The target was a DUF427 domain-containing protein from Rhodospirillales.

Target sequence: MTDESHRAEISMAGEPYVAKVAGVTVARSDRAMVLEEVYGEKSYPPVIYFPREDVAAESLQPTDHHSHCPIKGDASYFTVKADGEALENAAWTYPQPLPQAAAVKGYVAFYPDKVIVERA

Starting antibody Fv, with heavy and light chains each numbered sequentially: VH: QVQLQQSGDDLVKPGASVKLSCKASGYRFTYSEMDWIKQRPGQGLEWIGRIYPKSRDTYYNEIFKGKATLTVDISSSTAYIQLSSLSSEDSAVYFCARLDPQEYTLDYWGQGTSVTVSS VL: DIQMTQSPASLSASVGETVTITCRTSGDVYGILAWYQQKQGKSPQLLVYNANNLADGVPSRFSGSGSVTQYTLKISSLQPEDFGNYYCQHGYLISFTFGGGTKVEIK

Structure prediction before any mutation:
């Protein structure tokens, strides 16, 4: 199906993480996961995924934007709203991920240029 | 309002080195990868490589290994490419561009820097 | 490495015509294919990502399609501002590769 060297490596972050918009916390979790998309010995930077229940529900507005990854599956997107800000398509989730991304099913990740994600 | 502002055009002698800059604004530079692309006059686009500012990890197109060196200065939000042992084949426009790793695209491009190697 | 073959290398068309540019890949890129427009003397600009999604601000007369190893950019009702060069690009496996480009000239 895909090149075997292309894979997702998922682990627990092991420490608390927060996501913030303009100083307002939109997510906080002790159960965040780290996903690293790997190609042989090379990788993209790791991405922090928050359990959906640890994200402020009022901060997420679904959009009609979608994308596809051959090993993670189809992503759905959200506008992130906080403190009068609306950051279009600044978060995504995999509601029905492919097997390699199963550990982050329904979790939410954020674009780091739009949403500050850091250790708590 | 993401902007990538590249350094001015250079005229250089064969055998010299040149260092080009790309200053980023409007986003968190440390956590966004930067790519470099070469375009010779009248030719297509060639991917040179990528740098992740936080880790300084680099990836190069094999044909540019030994030619190009990518670095960053996080304090000034600036990416650099150094081109060594210049020849006429290095005369080109060099672009920096920001990677969107979720969509696998180059979503914002600098204006380009023209390097002319005198023969 | 995945090689990209873009066709045609150039075309001439009148304003109002529909044109099609094709990009073929040497292996499956799973829809991770983008299209860029470059006007003379300017930087490339993203038009299409994920094969069929328009980038922000791109007119709806542009559309992308395709799958596996064959992808198409269509410009319906060509406008004078659409002339320039078009490049496909795949982003599967960290090393990016661009197609050879298509020059679109207005008759």
């Amino acid at each position: 199906m895909t090149d075997e060297s292309h894979r997702a490596e998922i682990s627990m972050a092991g420490e608390p993480y927060v996501a913030k918009v303009a100083g307002v916390t939109v997510a906080r979790s002790d159960r965040a996961m780290v996903l690293e998309e790997v190609y042989g010995e090379k990788s993209y930077p790791p991405v922090i995924y928050f359990p959906r229940e640890d994200v402020a529900a009022e901060s997420l507005q679904p959009t009609d934007h979608h994308s596809h990854c051959p090993i993670k599956g189809d992503a759905s997107y959200f506008t992130v709203k906080a403190d009068g800000e609306a950051l279009e398509n600044a978060a995504w989730t995999y509601p029905q991920p492919l097997p390699q991304a199963a550990a982050v099913k329904g979790y939410v990740a954020f674009y780091p240029d739009k949403v500050i994600v850091e250790r708590a | 309002q993401v902007q990538l502002q590249q350094s001015g055009d250079d005229l250089v002698k064969p055998g010299a080195s040149v260092k080009l800059s790309c200053k980023a604004s409007g986003y968190r530079f440390t956590y966004s990868e930067m790519d470099w692309i070469k375009q010779r006059p009248g030719q297509g686009l060639e991917w040179i490589g990528r740098i992740y500012p936080k880790s300084r990890d680099t990836y190069y197109n094999e044909i540019f290994k030994g030619k190009a060196t990518l670095t960053v200065d996080i304090s000034s939000s600036t990416a650099y490419i150094q081109l060594s042992s210049l020849s006429s084949e290095d005369s080109a426009v060099y672009f920096c561009a920001r990677l969107d790793p979720q969509e696998y695209t180059l979503d914002y491009w600098g204006q380009g820097t023209s390097v002319t190697v005198s023969s | 490495d995945i090689q990209m073959t873009q066709s045609p290398a150039s075309l001439s068309a009148s304003v109002g015509e529909t044109v099609t540019i094709t990009c073929r890949t040497s292996g499956d890129v799973y829809g991770i294919l983008a299209w860029y427009q470059q006007k003379q003397g300017k930087s490339p600009q993203l038009l299409v990502y994920n094969a069929n999604n328009l980038a922000d601000g791109v007119p709806s007369r542009f559309s992308g399609s395709g799958s596996v190893t064959q992808y198409t950019l269509k410009i319906s009702s060509l406008q004078p501002e659409d002339f320039g060069n078009y490049y496909c690009q795949h982003g599967y496996l960290i090393s990016f590769t661009f197609g050879g480009g298509t020059k679109v000239e207005i008759k």

Every structure and effect described here was predicted, and none rests on a binding measurement.

The first variant carried light Y30D in CDR-L1, and its predicted effect was strongly positive. The tyrosine had hydrogen-bonded to the backbone of target M1 and rested against T2 and P70, whereas the aspartate only grazed target P70 and I71. Elsewhere, heavy R28 gained hydrogen bonds to the backbone of target P112 and D113, while heavy Y59, E103 and Y104 lost hydrogen bonds. Since the aspartate contributed so little directly, removing the bulky ring may have let the antibody settle differently. This variant became the incumbent.

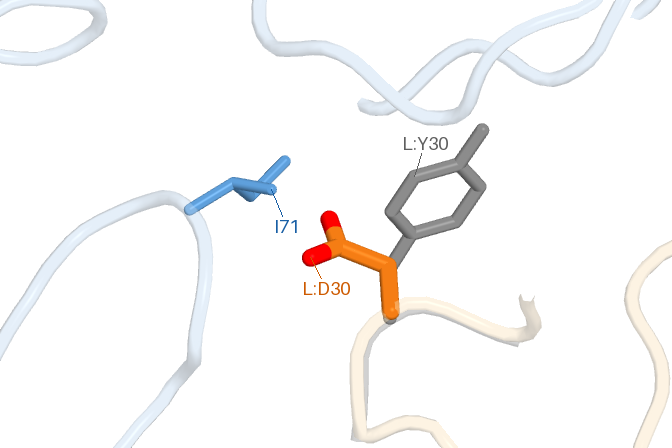
Light Y30D near target I71, with the old side chain in gray, the new one in orange and target residues in blue. These views use one predicted model apiece and draw its polar contacts as dashes; the description keeps to bonds found in a majority of the models.

Light N53S, in CDR-L2, had a negative predicted effect and was dropped. The asparagine had lain against target H68 and hydrogen-bonded to its backbone, but the serine merely brushed target H66. Heavy R28 also lost its new bonds to target P112 and D113, although heavy Y104 recovered one to target E37. Serine was probably too short to reach the backbone of that strand.

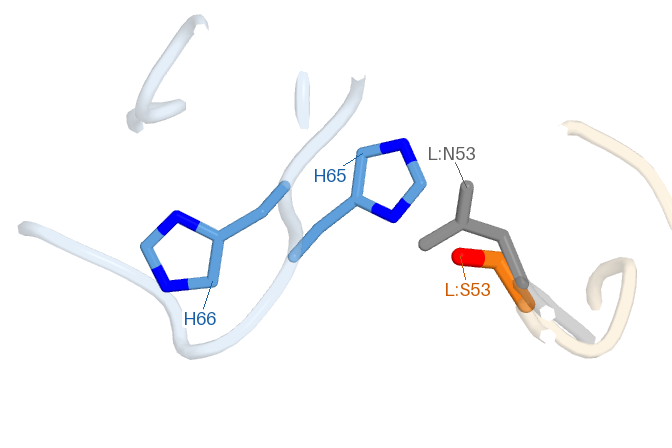
Light N53S with target H65 and H66.

For heavy Y31L in CDR-H1, the predicted effect was also negative. Leucine packed against target P112 as tyrosine had, so the local contact did not explain the decline. Among other shifts, neighbouring heavy R28 lost its backbone hydrogen bond with target D113, which may have mattered more. The incumbent stayed.

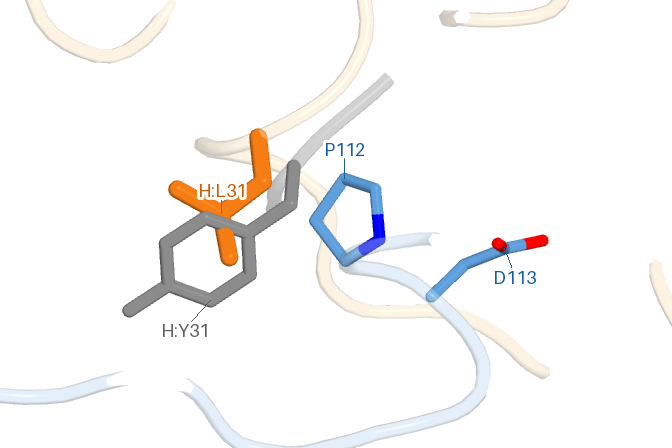
Heavy Y31L beside target P112 and D113.

Heavy Y31P + Y104H produced a positive predicted effect, and both substitutions were carried forward. The proline kept the contact with target P112, and the histidine in CDR-H3 lay against target E37 and Y44 just as the tyrosine had. Heavy R28 lost a hydrogen bond to the backbone of target V115. These contacts offered no clear reason for the gain. Proline might have stiffened CDR-H1, or the smaller ring might have fitted better at heavy 104, but neither was tested alone.

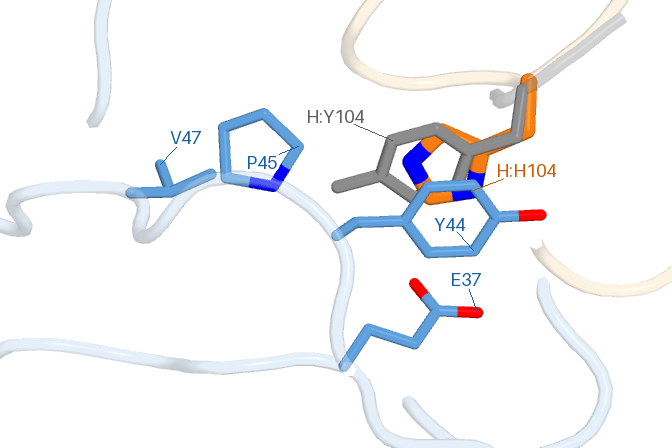
Heavy Y104H among target E37, Y44, P45 and V47.

With heavy D100W + light Y49H, the predicted effect was strongly negative, and the pair was discarded. The tryptophan in CDR-H3 preserved the aspartate's packing and hydrogen bond with target Y111 and also reached target H65. The framework histidine bonded to and packed against that same H65, which the tyrosine had only skimmed. Yet the rest of CDR-H3 suffered: heavy L99 left target Y44, heavy P101 left target P112, and heavy Q102 lost its hydrogen bond to target Y77. Crowding around target H65 may have displaced the loop, though neither substitution could be blamed individually.

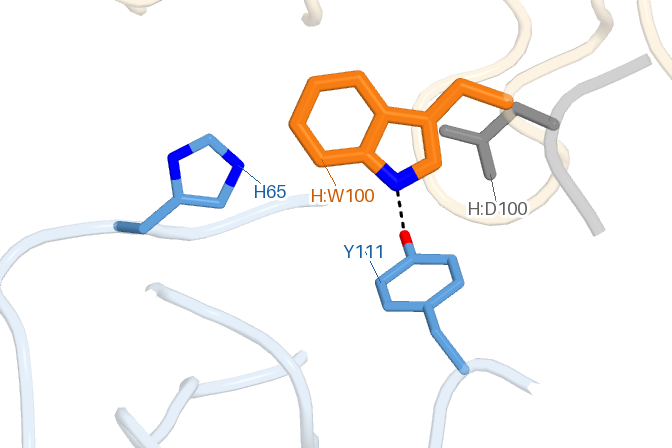
Heavy D100W with target H65 and Y111.

The predicted effect of heavy P101M, in CDR-H3, was negative, so the proline remained. Both residues packed against target Y111 and P112, leaving the contacts uninformative. Proline restricts the backbone, and a flexible methionine may have held the loop less well in shape.

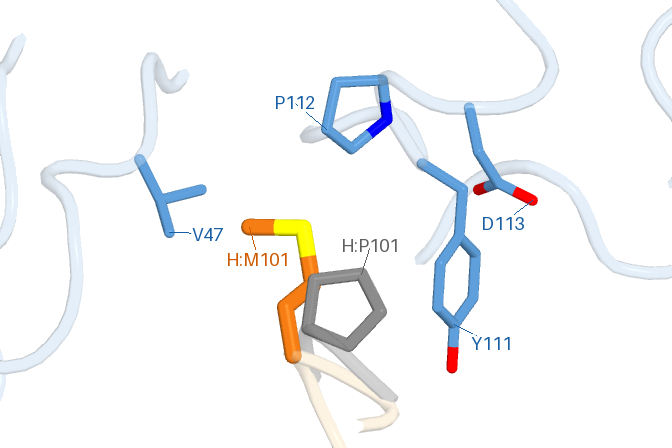
Heavy P101M near target V47, Y111, P112 and D113.

Light L93D, in CDR-L3, gave a positive predicted effect and became the new incumbent. The leucine had spread across target loop residues Y39, K42, S43 and Y44, with a backbone hydrogen bond to Y44. The aspartate stayed against target Y39, moved the backbone bond to K42 and formed a salt bridge with that lysine. Heavy Y59 regained its bond to the backbone of target S43, and light I32 shifted from target P70 to I71. Charge pairing apparently suited this lysine-bearing loop better than broad hydrophobic contact.

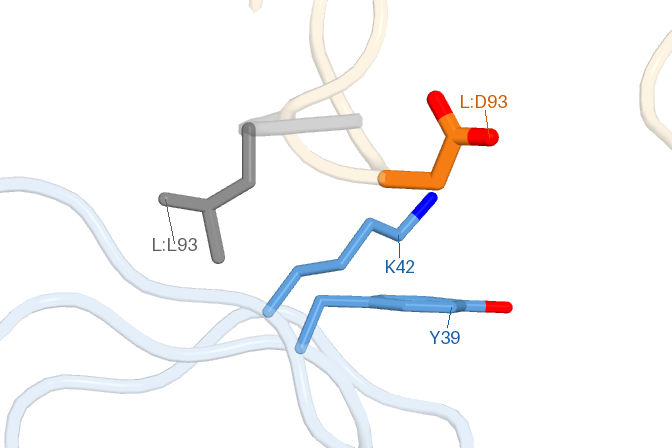
Light L93D beside target Y39 and K42.

Light D93A at the same position was negative in its predicted effect, and the aspartate was kept. Alanine lost the salt bridge and returned to a leucine-like arrangement, against target K42, S43 and Y44 with a backbone bond to Y44. The bond from heavy Y59 to target S43 disappeared again. Since both a large and a small nonpolar residue fared worse than aspartate, the benefit probably came from the carboxylate rather than from simply shedding bulk.

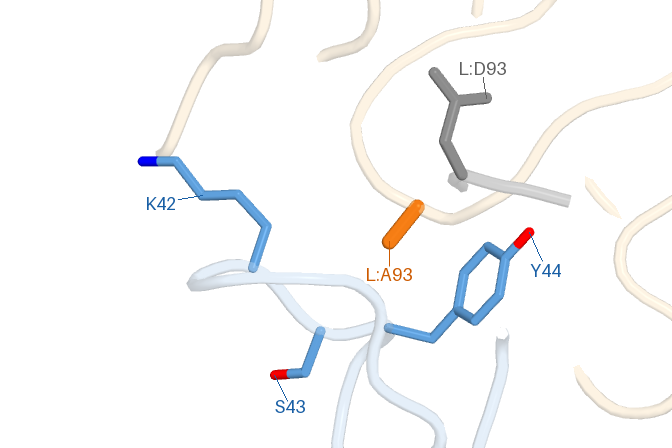
Light D93A with target K42, S43 and Y44.

Light N52S had an essentially neutral predicted effect and was not adopted. Neither residue at this CDR-L2 position made lasting contact with the target, unlike the adjacent light N53, so there was little to gain or lose.

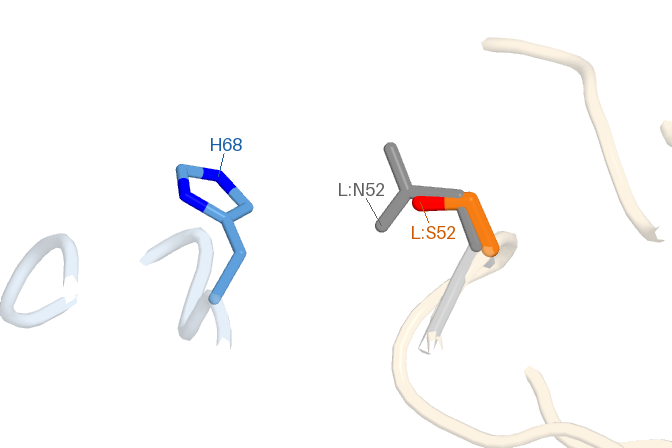
Light N52S and target H68.

The incumbent also stood after heavy E103P + light I32L, whose predicted effect was about neutral. The proline in CDR-H3 gave up the glutamate's hydrogen bonds to target S67 and Y77 and found no stable partner. The leucine in CDR-L1 retained target H6 and I71 and added P70. Meanwhile heavy D100 lost target Y111, and heavy Q102 lost its bond to target K72 but gained packing on Y77 and a backbone bond to Y111. Gains and losses may have cancelled, or the glutamate's bonds may have been worth little.

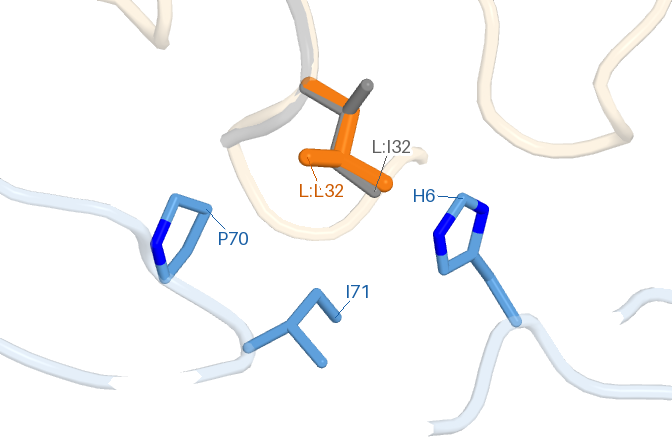
Light I32L among target H6, P70 and I71.

Heavy H104R made no appreciable difference to the prediction, and the histidine stayed. Arginine packed against target Y44 as histidine had, and formed no salt bridge with nearby target E37. Its flat guanidinium group could plausibly stand in for a ring.

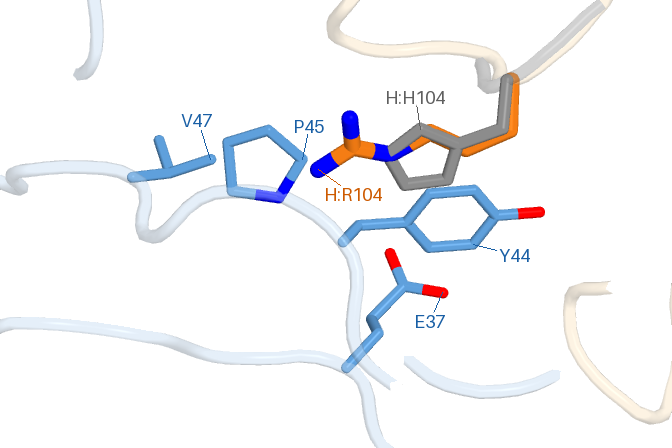
Heavy H104R near target E37, Y44, P45 and V47.

For light S95D in CDR-L3, the predicted effect was neutral, leaving the incumbent unchanged. The serine's hydrogen bond to target K42 gave way to packing and a salt bridge. That lysine was already paired with light D93 in the incumbent, so another carboxylate may have added too little to repay its desolvation.

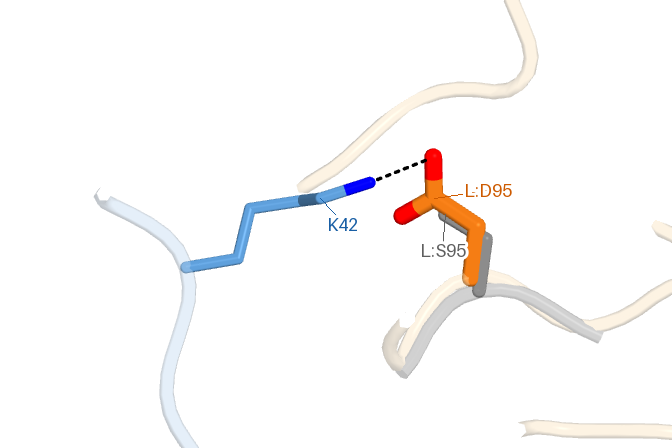
Light S95D beside target K42.

Heavy Y59P, in CDR-H2, likewise had a negligible predicted effect and was set aside. The tyrosine had leaned on target K42 and hydrogen-bonded to the backbone of S43, while the proline made no persistent contact. That bond had come and gone in earlier variants, and its loss here suggested that it accompanied the gain from light D93 without causing it.

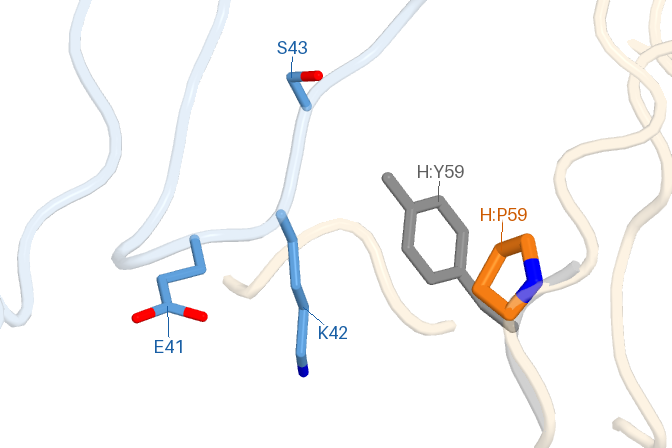
Heavy Y59P with target E41, K42 and S43.

Heavy Q102F + H104L, both in CDR-H3, had a strongly negative predicted effect and was rejected. The glutamine had hydrogen-bonded to target K72, Y77, W92 and Y94 and packed against W92 and Y111, while the histidine had rested on target Y44. The variant could not be placed reliably on the target, so its contacts could not be read. Phenylalanine cannot reproduce the amide's hydrogen bonds, making it the likelier culprit, but the leucine was never tested separately.

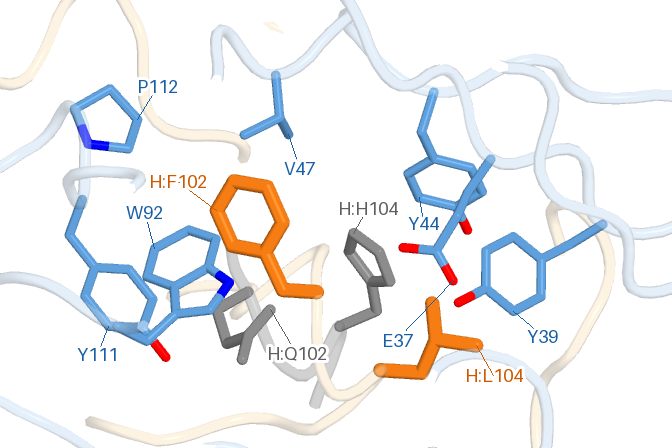
Heavy Q102F + H104L with target E37, Y39, Y44, V47, W92, Y111 and P112.

The best design overall combined heavy Y31P + Y104H with light Y30D + L93D. It was predicted to be far better than the start, and its interface was modelled with confidence.

Final sequence: VH: QVQLQQSGDDLVKPGASVKLSCKASGYRFTPSEMDWIKQRPGQGLEWIGRIYPKSRDTYYNEIFKGKATLTVDISSSTAYIQLSSLSSEDSAVYFCARLDPQEHTLDYWGQGTSVTVSS VL: DIQMTQSPASLSASVGETVTITCRTSGDVDGILAWYQQKQGKSPQLLVYNANNLADGVPSRFSGSGSVTQYTLKISSLQPEDFGNYYCQHGYDISFTFGGGTKVEIK

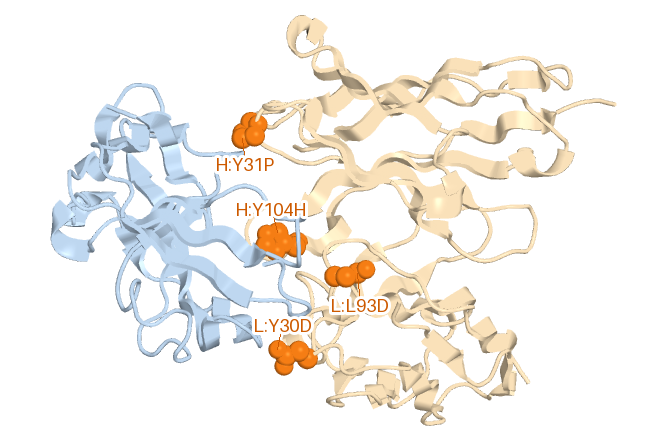
The final complex, with the target in pale blue, the antibody in pale orange and the side chains that differ from the start as orange spheres.

Taken together, the predictions favor a CDR-H3 that keeps its shape and its polar centre. Heavy Q102 appears to carry that centre, its amide bonding among target K72, Y77, W92 and Y94, with rigid heavy P101 against target Y111 and P112. Heavy 104 accommodates a flat, polar side chain such as histidine or arginine against target Y44. Beside them, heavy R28 holds the backbone of target P112 and D113, heavy P31 rests on P112 and heavy R98 pairs with D113, although neither arginine was varied. On the light chain, the predictions favor aspartate over tyrosine at 30, an asparagine at 53 that reaches the backbone of target H68, and a carboxylate at 93 for target K42.

They disfavor nonpolar residues at light 93, serine at light 53, leucine at heavy 31 and methionine at heavy 101. The pairings heavy D100W + light Y49H and heavy Q102F + H104L are the ones most worth avoiding. Light 52 and heavy 59 appear tolerant of change, and a further acid beside target K42 is not expected to help.